Substitutions in a nanobody designed against structural protein P5

The target was structural protein P5: MIPRGIRNNNPGNIRHGEKWQGLAKDQKDESFCTFETPEYGIRALCKIIKTYRNKYGLKTVKEIIDRFAPPVENDTKAYINHVANALDIEPTTEFDLNQDNLLILIKSIIKHENGIQPYSNETIIKGINMS

The starting nanobody (VHH), numbered sequentially along its chain, was: QVQLQESGGGLVQAGGSLRLSCAASERIDDGYNLGWFRQAPGREREFLAQISWIDGSTYYAESVKDRTTISRDNAKNTVYLEMNNLNADDTGIYFCAAWDRFRSPGTELAGYWGQGTQVTVSS

A model of the two together, with the target as the first chain:
């Protein structure tokens, strides 16, 4: 079975509430947004990450993932370690949201959220650039 | 970590009003929703009202919307709940909660919860 976030073109599993660009006309999932294309879903995820850093001052893997996936919902420590390892930094190291780091960060979030990361780098970079 | 502290509970007469406060330990950024829930003895926790920190917009459970107001004071990092025309069914523990607006809808998801404040409505 295709993971829910992949089925929804919403690999960040973003909940309803915002008027995101690229939302599909038919919203079939009660809990999570459905996007027209994966690039739009990745764009939304990237905009959330940029908002966390630029507006809320969340600059480390630990801070970003604690906000994005707090402990009540899942094993946040394992999530933090997964993402930090992919970036090859400590969870508490501040890092920049340049394209290389965003590509790695988004791939690791998608893998953790869905169990698989099925998208090409080209698709993810397109989503990043649209954000 | 955001810590939430409710106050203003206690004994209230039927037909009266309550006003609860929820103070946050640190500044709430505009990516949060804050809200109120309650739990009557032997019942599941029930959503009452929320306020979006980004624009102050509010949303109320249908069962209480006609007599309930949620408001905020950004300078004090405080959210308020007012409820009028209380009856015995309003007795319970009232909880303040804060959650990220992109990821944490409702009570089953990750967020920060206060310890609760008891409201008892005498008939």
């Amino acid at each position: 079975m295709i993971p829910r976030g992949i089925r929804n073109n919403n690999p960040g599993n973003i909940r309803h509430g915002e008027k995101w660009q690229g939302l599909a006309k038919d919203q079939k999932d009660e809990s999570f947004c459905t996007f027209e294309t994966p690039e739009y879903g990745i764009r939304a995820l990237c905009k959330i990450i940029k908002t966390y850093r630029n507006k809320y001052g969340l600059k480390t893997v630990k801070e970003i993932i604690d906000r994005f996936a707090p402990p009540v919902e899942n094993d946040t420590k394992a999530y933090i370690n997964h993402v930090a390892n992919a970036l090859d930094i400590e969870p508490t190291t501040e890092f920049d949201l340049n394209q290389d780091n965003l590509l790695i960060l988004i791939k690791s979030i998608i893998k953790h959220e869905n169990g698989i990361q099925p998208y090409s780098n080209e698709t993810i970079i397109k989503g990043i650039n649209m954000s | 970590q955001v810590q939430l502290q409710e106050s203003g509970g206690g004994l209230v007469q039927a037909g009266g009003s309550l006003r609860l406060s929820c103070a946050a330990s640190e500044r709430i950024d505009d990516g949060y929703n804050l809200g109120w829930f309650r739990q009557a003895p032997g019942r599941e926790r029930e959503f009452l009202a929320q306020i979006s920190w980004i624009d102050g917009s509010t949303y109320y459970a249908e069962s209480v919307k006609d007599r309930t107001t949620i408001s905020r004071d950004n300078a004090k990092n405080t959210v308020y709940l007012e409820m009028n025309n209380l009856n015995a069914d309003d007795t319970g523990i009232y909880f303040c909660a804060a959650w990220d607006r992109f990821r944490s809808p409702g009570t089953e998801l990750a967020g920060y919860w206060g310890q609760g404040t008891q409201v008892t409505v005498s008939s």

All structures and changes in binding were computational predictions, and none was measured experimentally.

(1) Substituting Tyr32 to Asn, in the binder's CDR1 loop, was predicted to weaken binding relative to the starting design, which remained the reference. The tyrosine had rested against target Arg67, whereas asparagine only grazed it. An aromatic ring offers a broad surface to an arginine side chain, and the small amide was probably a poor replacement for that surface.

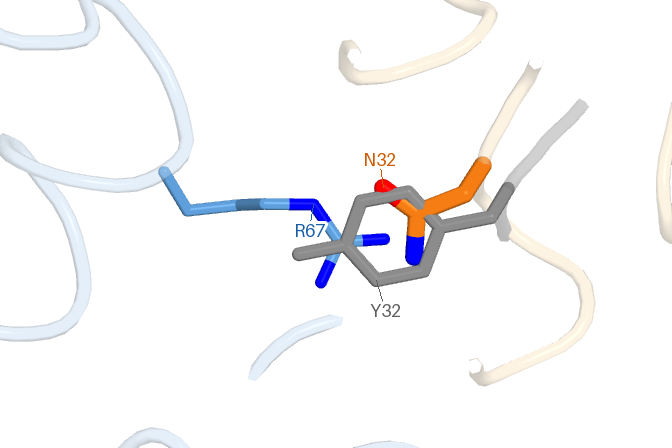
Tyr32 to Asn beside target Arg67, with the old side chain in gray, the new one in orange and target residues in blue. Dashes in these pictures mark polar contacts in a single prediction; only those that persist from model to model count as bonds in the text.

(2) Tyr112 to Arg, in CDR3, improved predicted binding, and this variant became the reference. The tyrosine had made no consistent contact with the target, while arginine just reached target Asp66 and Pro70. A long, positively charged side chain may suit the neighborhood of an aspartate, although such light contacts did not establish the cause of the gain.

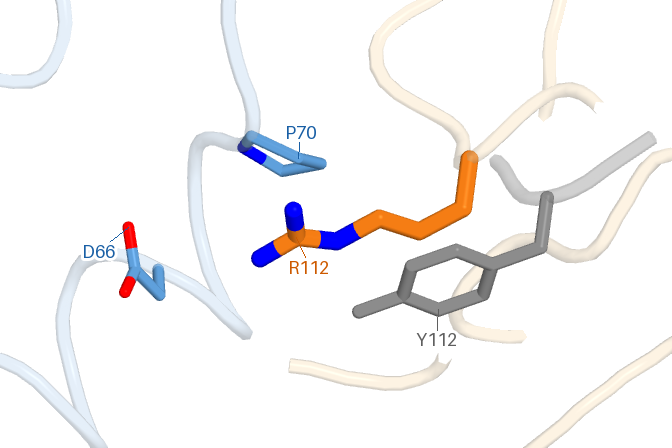
Tyr112 to Arg, with target Asp66 and Pro70.

(3) The variant combining Asp29 to Trp in CDR1 with Arg103 to Ile in CDR3 ranked far worse than the reference. Asp29 had lain against target Tyr56 and formed a salt bridge with Arg67. Arg103 had hydrogen-bonded to the target backbone at Gly12, Asn13 and Phe68, packed against Phe68 and paired with Glu113. The variant could not be placed reliably on the target, and the effects of its two substitutions could not be separated.

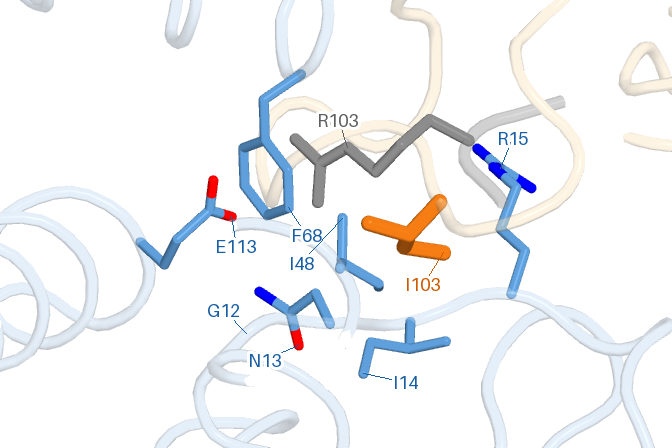
Arg103 to Ile, with target residues including Gly12, Asn13, Phe68 and Glu113.

(4) Pro105 to Ser, in CDR3, outperformed the reference in silico and was carried forward alongside Arg112. Proline had no persistent target contact in the reference, and serine brushed target Arg15. The backbone of binder Arg103 also gained a hydrogen bond to Arg15, suggesting that removing the rigid proline ring let the loop settle more favorably.

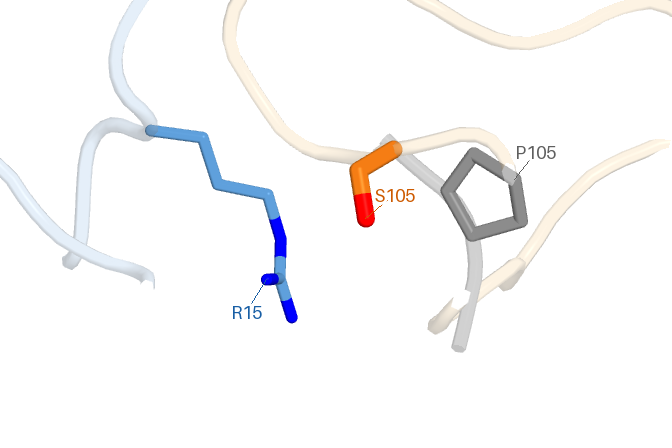
Pro105 to Ser, with target Arg15.

(5) Arg112 to Ser left predicted binding essentially unchanged, and arginine was retained. In the reference it lay against target Pro71. Serine made no lasting contact, and binder Asp100 also lost its packing against target Tyr52. Because serine did about as well despite these losses, the earlier gain at position 112 may have owed more to removing tyrosine than to adding a positive charge.

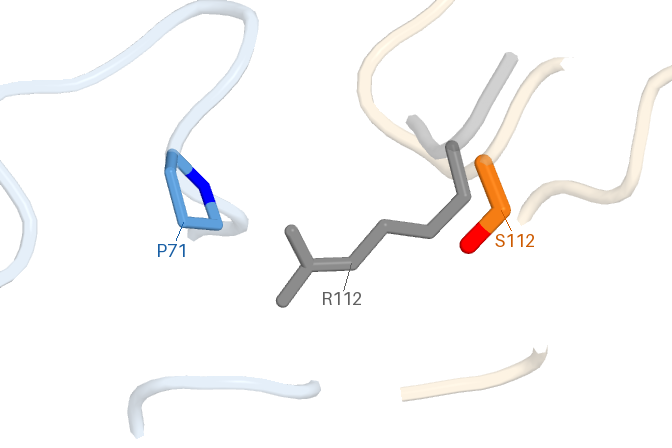
Arg112 to Ser, with target Pro71.

(6) Together, Arg101 to Ser and Phe102 to Leu in CDR3 were expected to reduce affinity sharply. Serine gave up the salt bridge to target Glu18. Leucine still met Glu18 and reached Thr51, but lacked the phenylalanine's packing against target Trp20 and Ile48. The hydrogen bond with the backbone of target Arg15 shifted from binder residue 102 to Arg103, replacing the latter's earlier bond to Arg15. Loss of the charge pair, the aromatic packing or both could have been responsible, and neither substitution was kept.

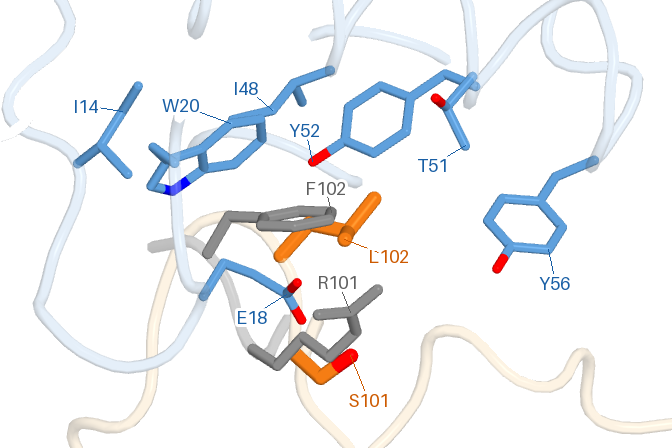
Arg101 to Ser and Phe102 to Leu, with target residues including Glu18, Trp20, Ile48 and Thr51.

(7) With Ser104 to Gln and Ala110 to Phe, both in CDR3, the variant ranked about level with the reference and was not adopted. Position 104 exchanged a marginal contact with target Arg15 for packing against Pro70, and position 110 exchanged one with target Val72 for packing against Glu73. The fuller contacts of these larger side chains brought no net predicted benefit.

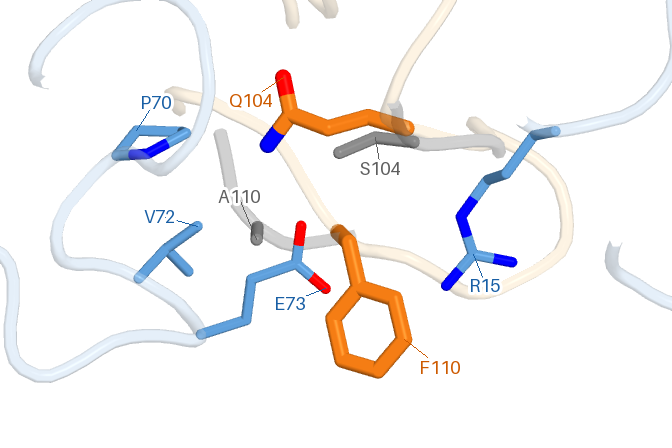
Ser104 to Gln and Ala110 to Phe, with target Arg15, Pro70, Val72 and Glu73.

(8) Predicted binding was greatly reduced by Asp30 to Tyr in CDR1 combined with Arg103 to Tyr in CDR3. Asp30 had formed a salt bridge with target Lys55 and had both hydrogen-bonded to and packed against Tyr56. Arg103 had held a polar network involving target Gly12, Asn13, Arg15, Phe68 and Glu113. With both charged residues replaced by bulky rings, no dependable binding arrangement emerged, and neither substitution could be singled out.

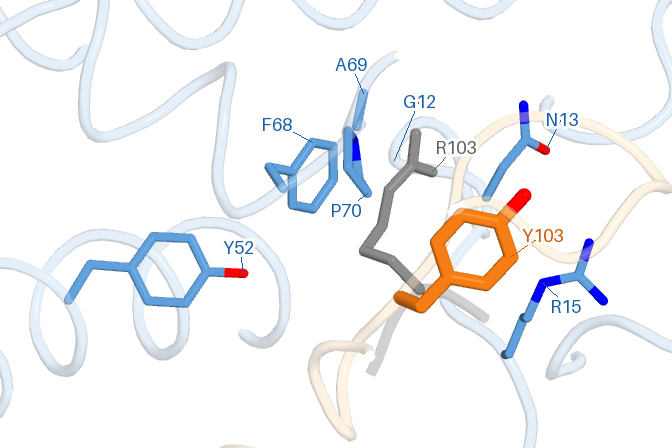
Arg103 to Tyr, with target residues including Gly12, Asn13, Arg15 and Phe68.

(9) Gly111 to Val, in CDR3, underperformed in silico, so glycine stayed. The glycine had skimmed target Pro70, and valine made similarly faint contact with Pro70 and Val72. These contacts did not explain the decline. One possibility was that the loop needed a backbone conformation accessible to glycine but unfavorable for a branched side chain.

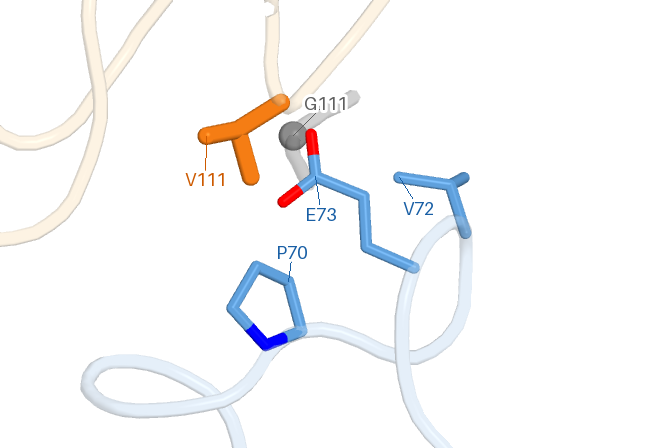
Gly111 to Val, with target Pro70, Val72 and Glu73.

(10) The CDR1 pair Asp30 to Asn and Tyr32 to Thr was predicted to weaken binding severely. The variant's position on the target was too uncertain for contacts to be assigned. Asparagine preserved the aspartate's size but not the charge that paired with target Lys55, while threonine removed the ring that lay against target Arg67. The result agreed with variant 1 in favoring Tyr32, but the share due to Asn30 was unresolved.

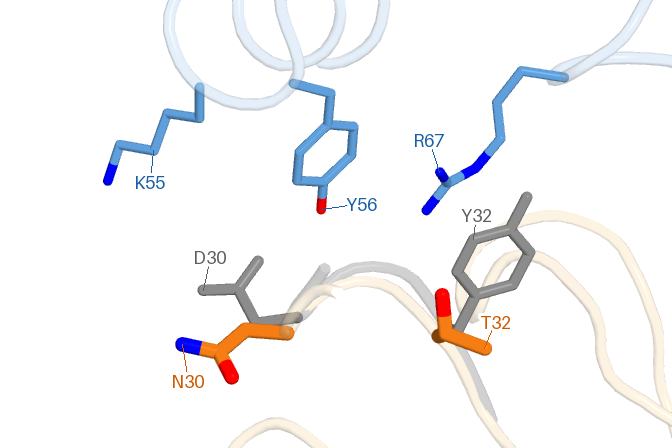
Asp30 to Asn and Tyr32 to Thr, with target Lys55, Tyr56 and Arg67.

(11) Asp29 to Leu ranked far below the reference. Leucine maintained no target contact, so both the salt bridge to Arg67 and the packing against Tyr56 disappeared. Neighboring binder Asp30 also lost its hydrogen bond to Tyr56, and new packing between binder Phe102 and target Tyr52 did not compensate. This single substitution suggested that the carboxylate at position 29 helped hold CDR1 in place.

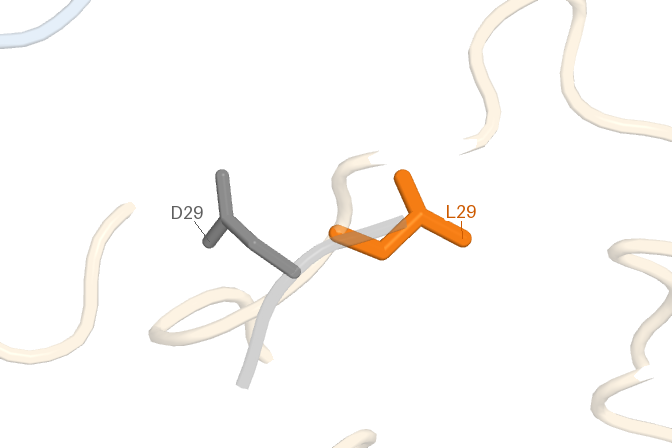
Asp29 to Leu, with the reference binder laid onto the variant's pose and no target residue near enough to be drawn.

(12) A large drop in predicted binding followed Asp29 to Arg. No reliable bound structure was obtained. The substitution put a positive charge where aspartate had paired with target Arg67, in a region that also held target Lys55, so repulsion was plausible. Since neutral leucine had also fared badly, loss of the acidic group was the simplest explanation for both variants.

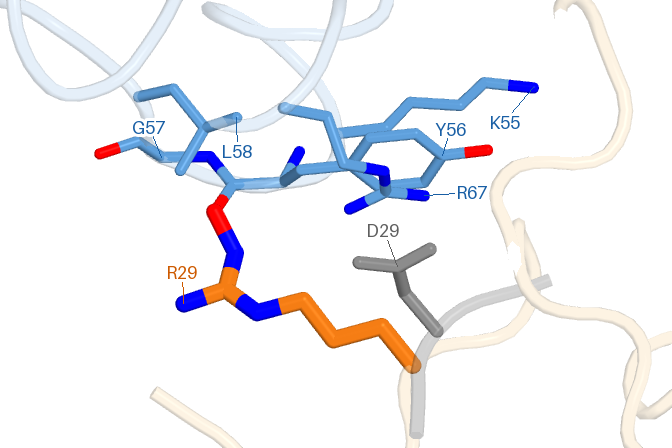
Asp29 to Arg, with target residues including Lys55, Tyr56 and Arg67.

(13) Gly31 to Glu, in CDR1, was expected to reduce affinity substantially. Glycine had hydrogen-bonded to target Tyr56 through its backbone, whereas glutamate used its side chain and also packed against that residue. Binder Asp30 traded its side-chain hydrogen bond to Tyr56 for a backbone one, and framework Gln1 came against target Asp66. Despite the added contacts, a side chain at position 31 appeared to disturb the fit of CDR1 around Tyr56.

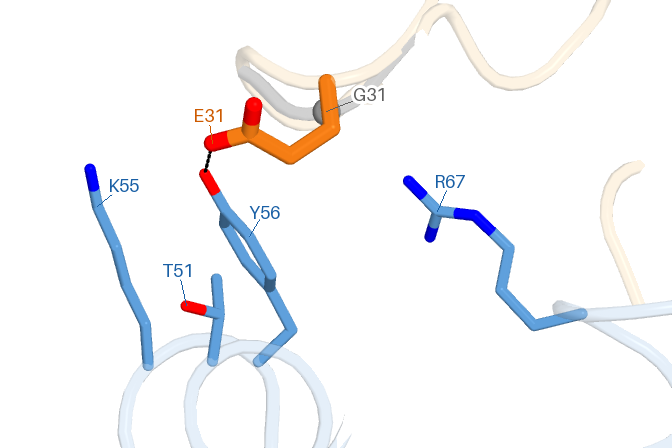
Gly31 to Glu, with target Thr51, Lys55, Tyr56 and Arg67.

(14) Arg103 to Val with Leu109 to Gly, both in CDR3, was predicted to strengthen binding, and the variant replaced the reference that had stood since variant 4. Valine kept the packing against target Phe68 but none of the arginine's hydrogen bonds or its salt bridge to Glu113. Binder Ser105 settled against target Arg15, while position 109 had no stable target contact before or after. The arginine's polar network was therefore dispensable in this setting, perhaps because it barely repaid the cost of withdrawing a charge from water. The gain could not be assigned to either substitution alone.

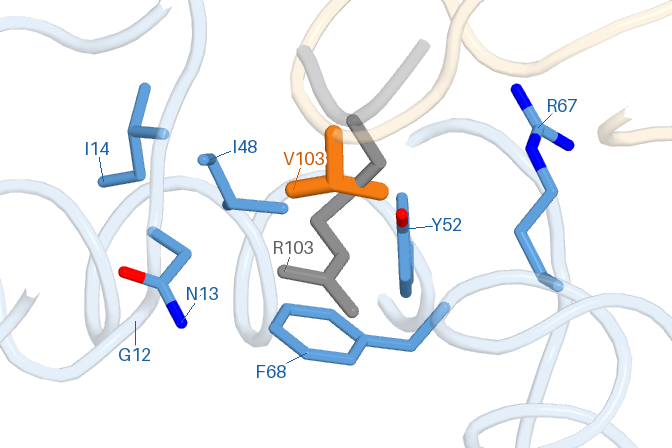
Arg103 to Val, with target residues including Ile14, Ile48, Tyr52 and Phe68.

(15) Asp100 to Pro, in CDR3, underperformed the new reference by a wide margin in silico. Aspartate had packed against target Tyr52 and Arg67, with a hydrogen bond to the former and a salt bridge to the latter. The variant yielded no trustworthy model of the complex. Proline's side chain could supply neither polar interaction, and its ring may also have distorted the loop.

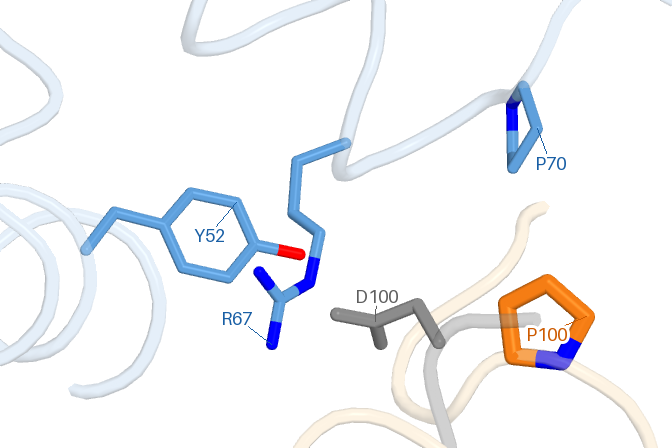
Asp100 to Pro, with target Tyr52, Arg67 and Pro70.

(16) Combining Asp29 to Leu with Val103 to Tyr gave a variant that ranked far worse than the reference. Asp29 had engaged target Tyr56 and Arg67, and Val103 had rested on target Phe68, but the variant's binding mode was left undetermined. Leu29 had been very damaging on its own in variant 11 and could have accounted for the decline, so little could be concluded about Tyr103.

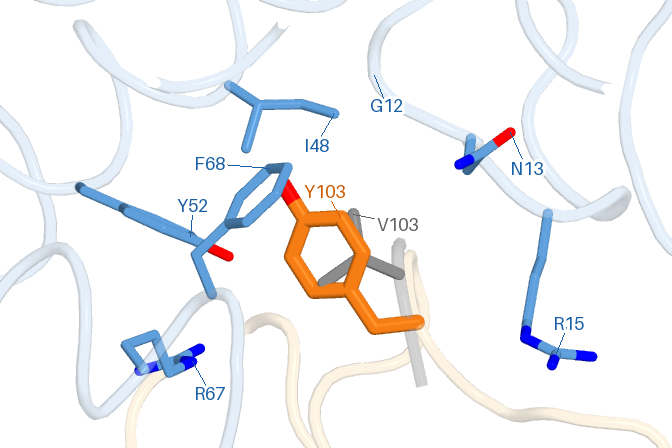
Val103 to Tyr, with the variant laid onto the reference pose and target residues including Ile48, Tyr52, Arg67 and Phe68.

The best design was variant 14, which carried Arg103 to Val, Pro105 to Ser, Leu109 to Gly and Tyr112 to Arg. It ranked far above the starting design, and its interface was predicted with confidence.

Its sequence was: QVQLQESGGGLVQAGGSLRLSCAASERIDDGYNLGWFRQAPGREREFLAQISWIDGSTYYAESVKDRTTISRDNAKNTVYLEMNNLNADDTGIYFCAAWDRFVSSGTEGAGRWGQGTQVTVSS

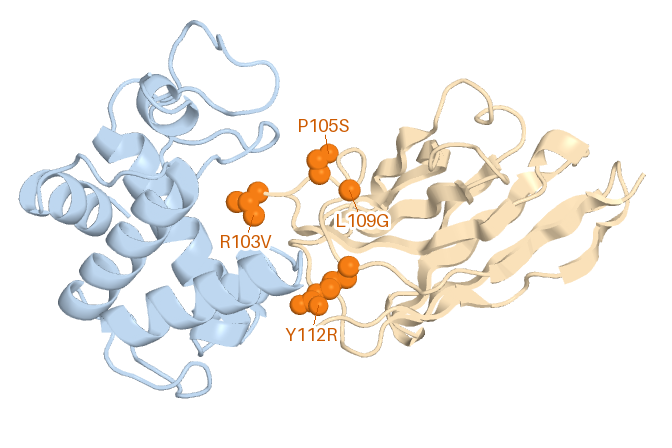
The final complex, with the target in pale blue, the binder in pale orange and the side chains that differed from the start as orange spheres.

Overall, the predictions favored a binder that presented acidic side chains to the target's helical surface around Tyr52, Lys55, Tyr56 and Arg67. Binder Asp29 and Asp100 both paired with Arg67, and single substitutions at either were very costly. Binder Asp30 paired with Lys55, although it was never changed alone. This patch also favored glycine at binder position 31, with its backbone bonded to Tyr56, and a tyrosine ring at position 32 against Arg67.

Elsewhere in CDR3, the favored design kept the positive Arg101 against target Glu18 and the aromatic Phe102 against target Trp20 and Ile48, a pair tested only together. A small hydrophobic valine sufficed at position 103 against target Phe68 when accompanied by Gly109. Serine was preferred to proline at position 105 beside target Arg15, which also formed a salt bridge with binder Glu108. Binder Arg112 ended up paired with target Asp66 and resting on Pro71, though serine had served about as well earlier.

The predictions argued against removing or reversing the aspartate charges, replacing Arg101 and Phe102 together, shrinking Tyr32, or placing larger side chains at Gly31 and Gly111. Added bulk at positions 104 and 110 was tolerated without benefit, and extra contacts alone were a poor guide to better predicted binding.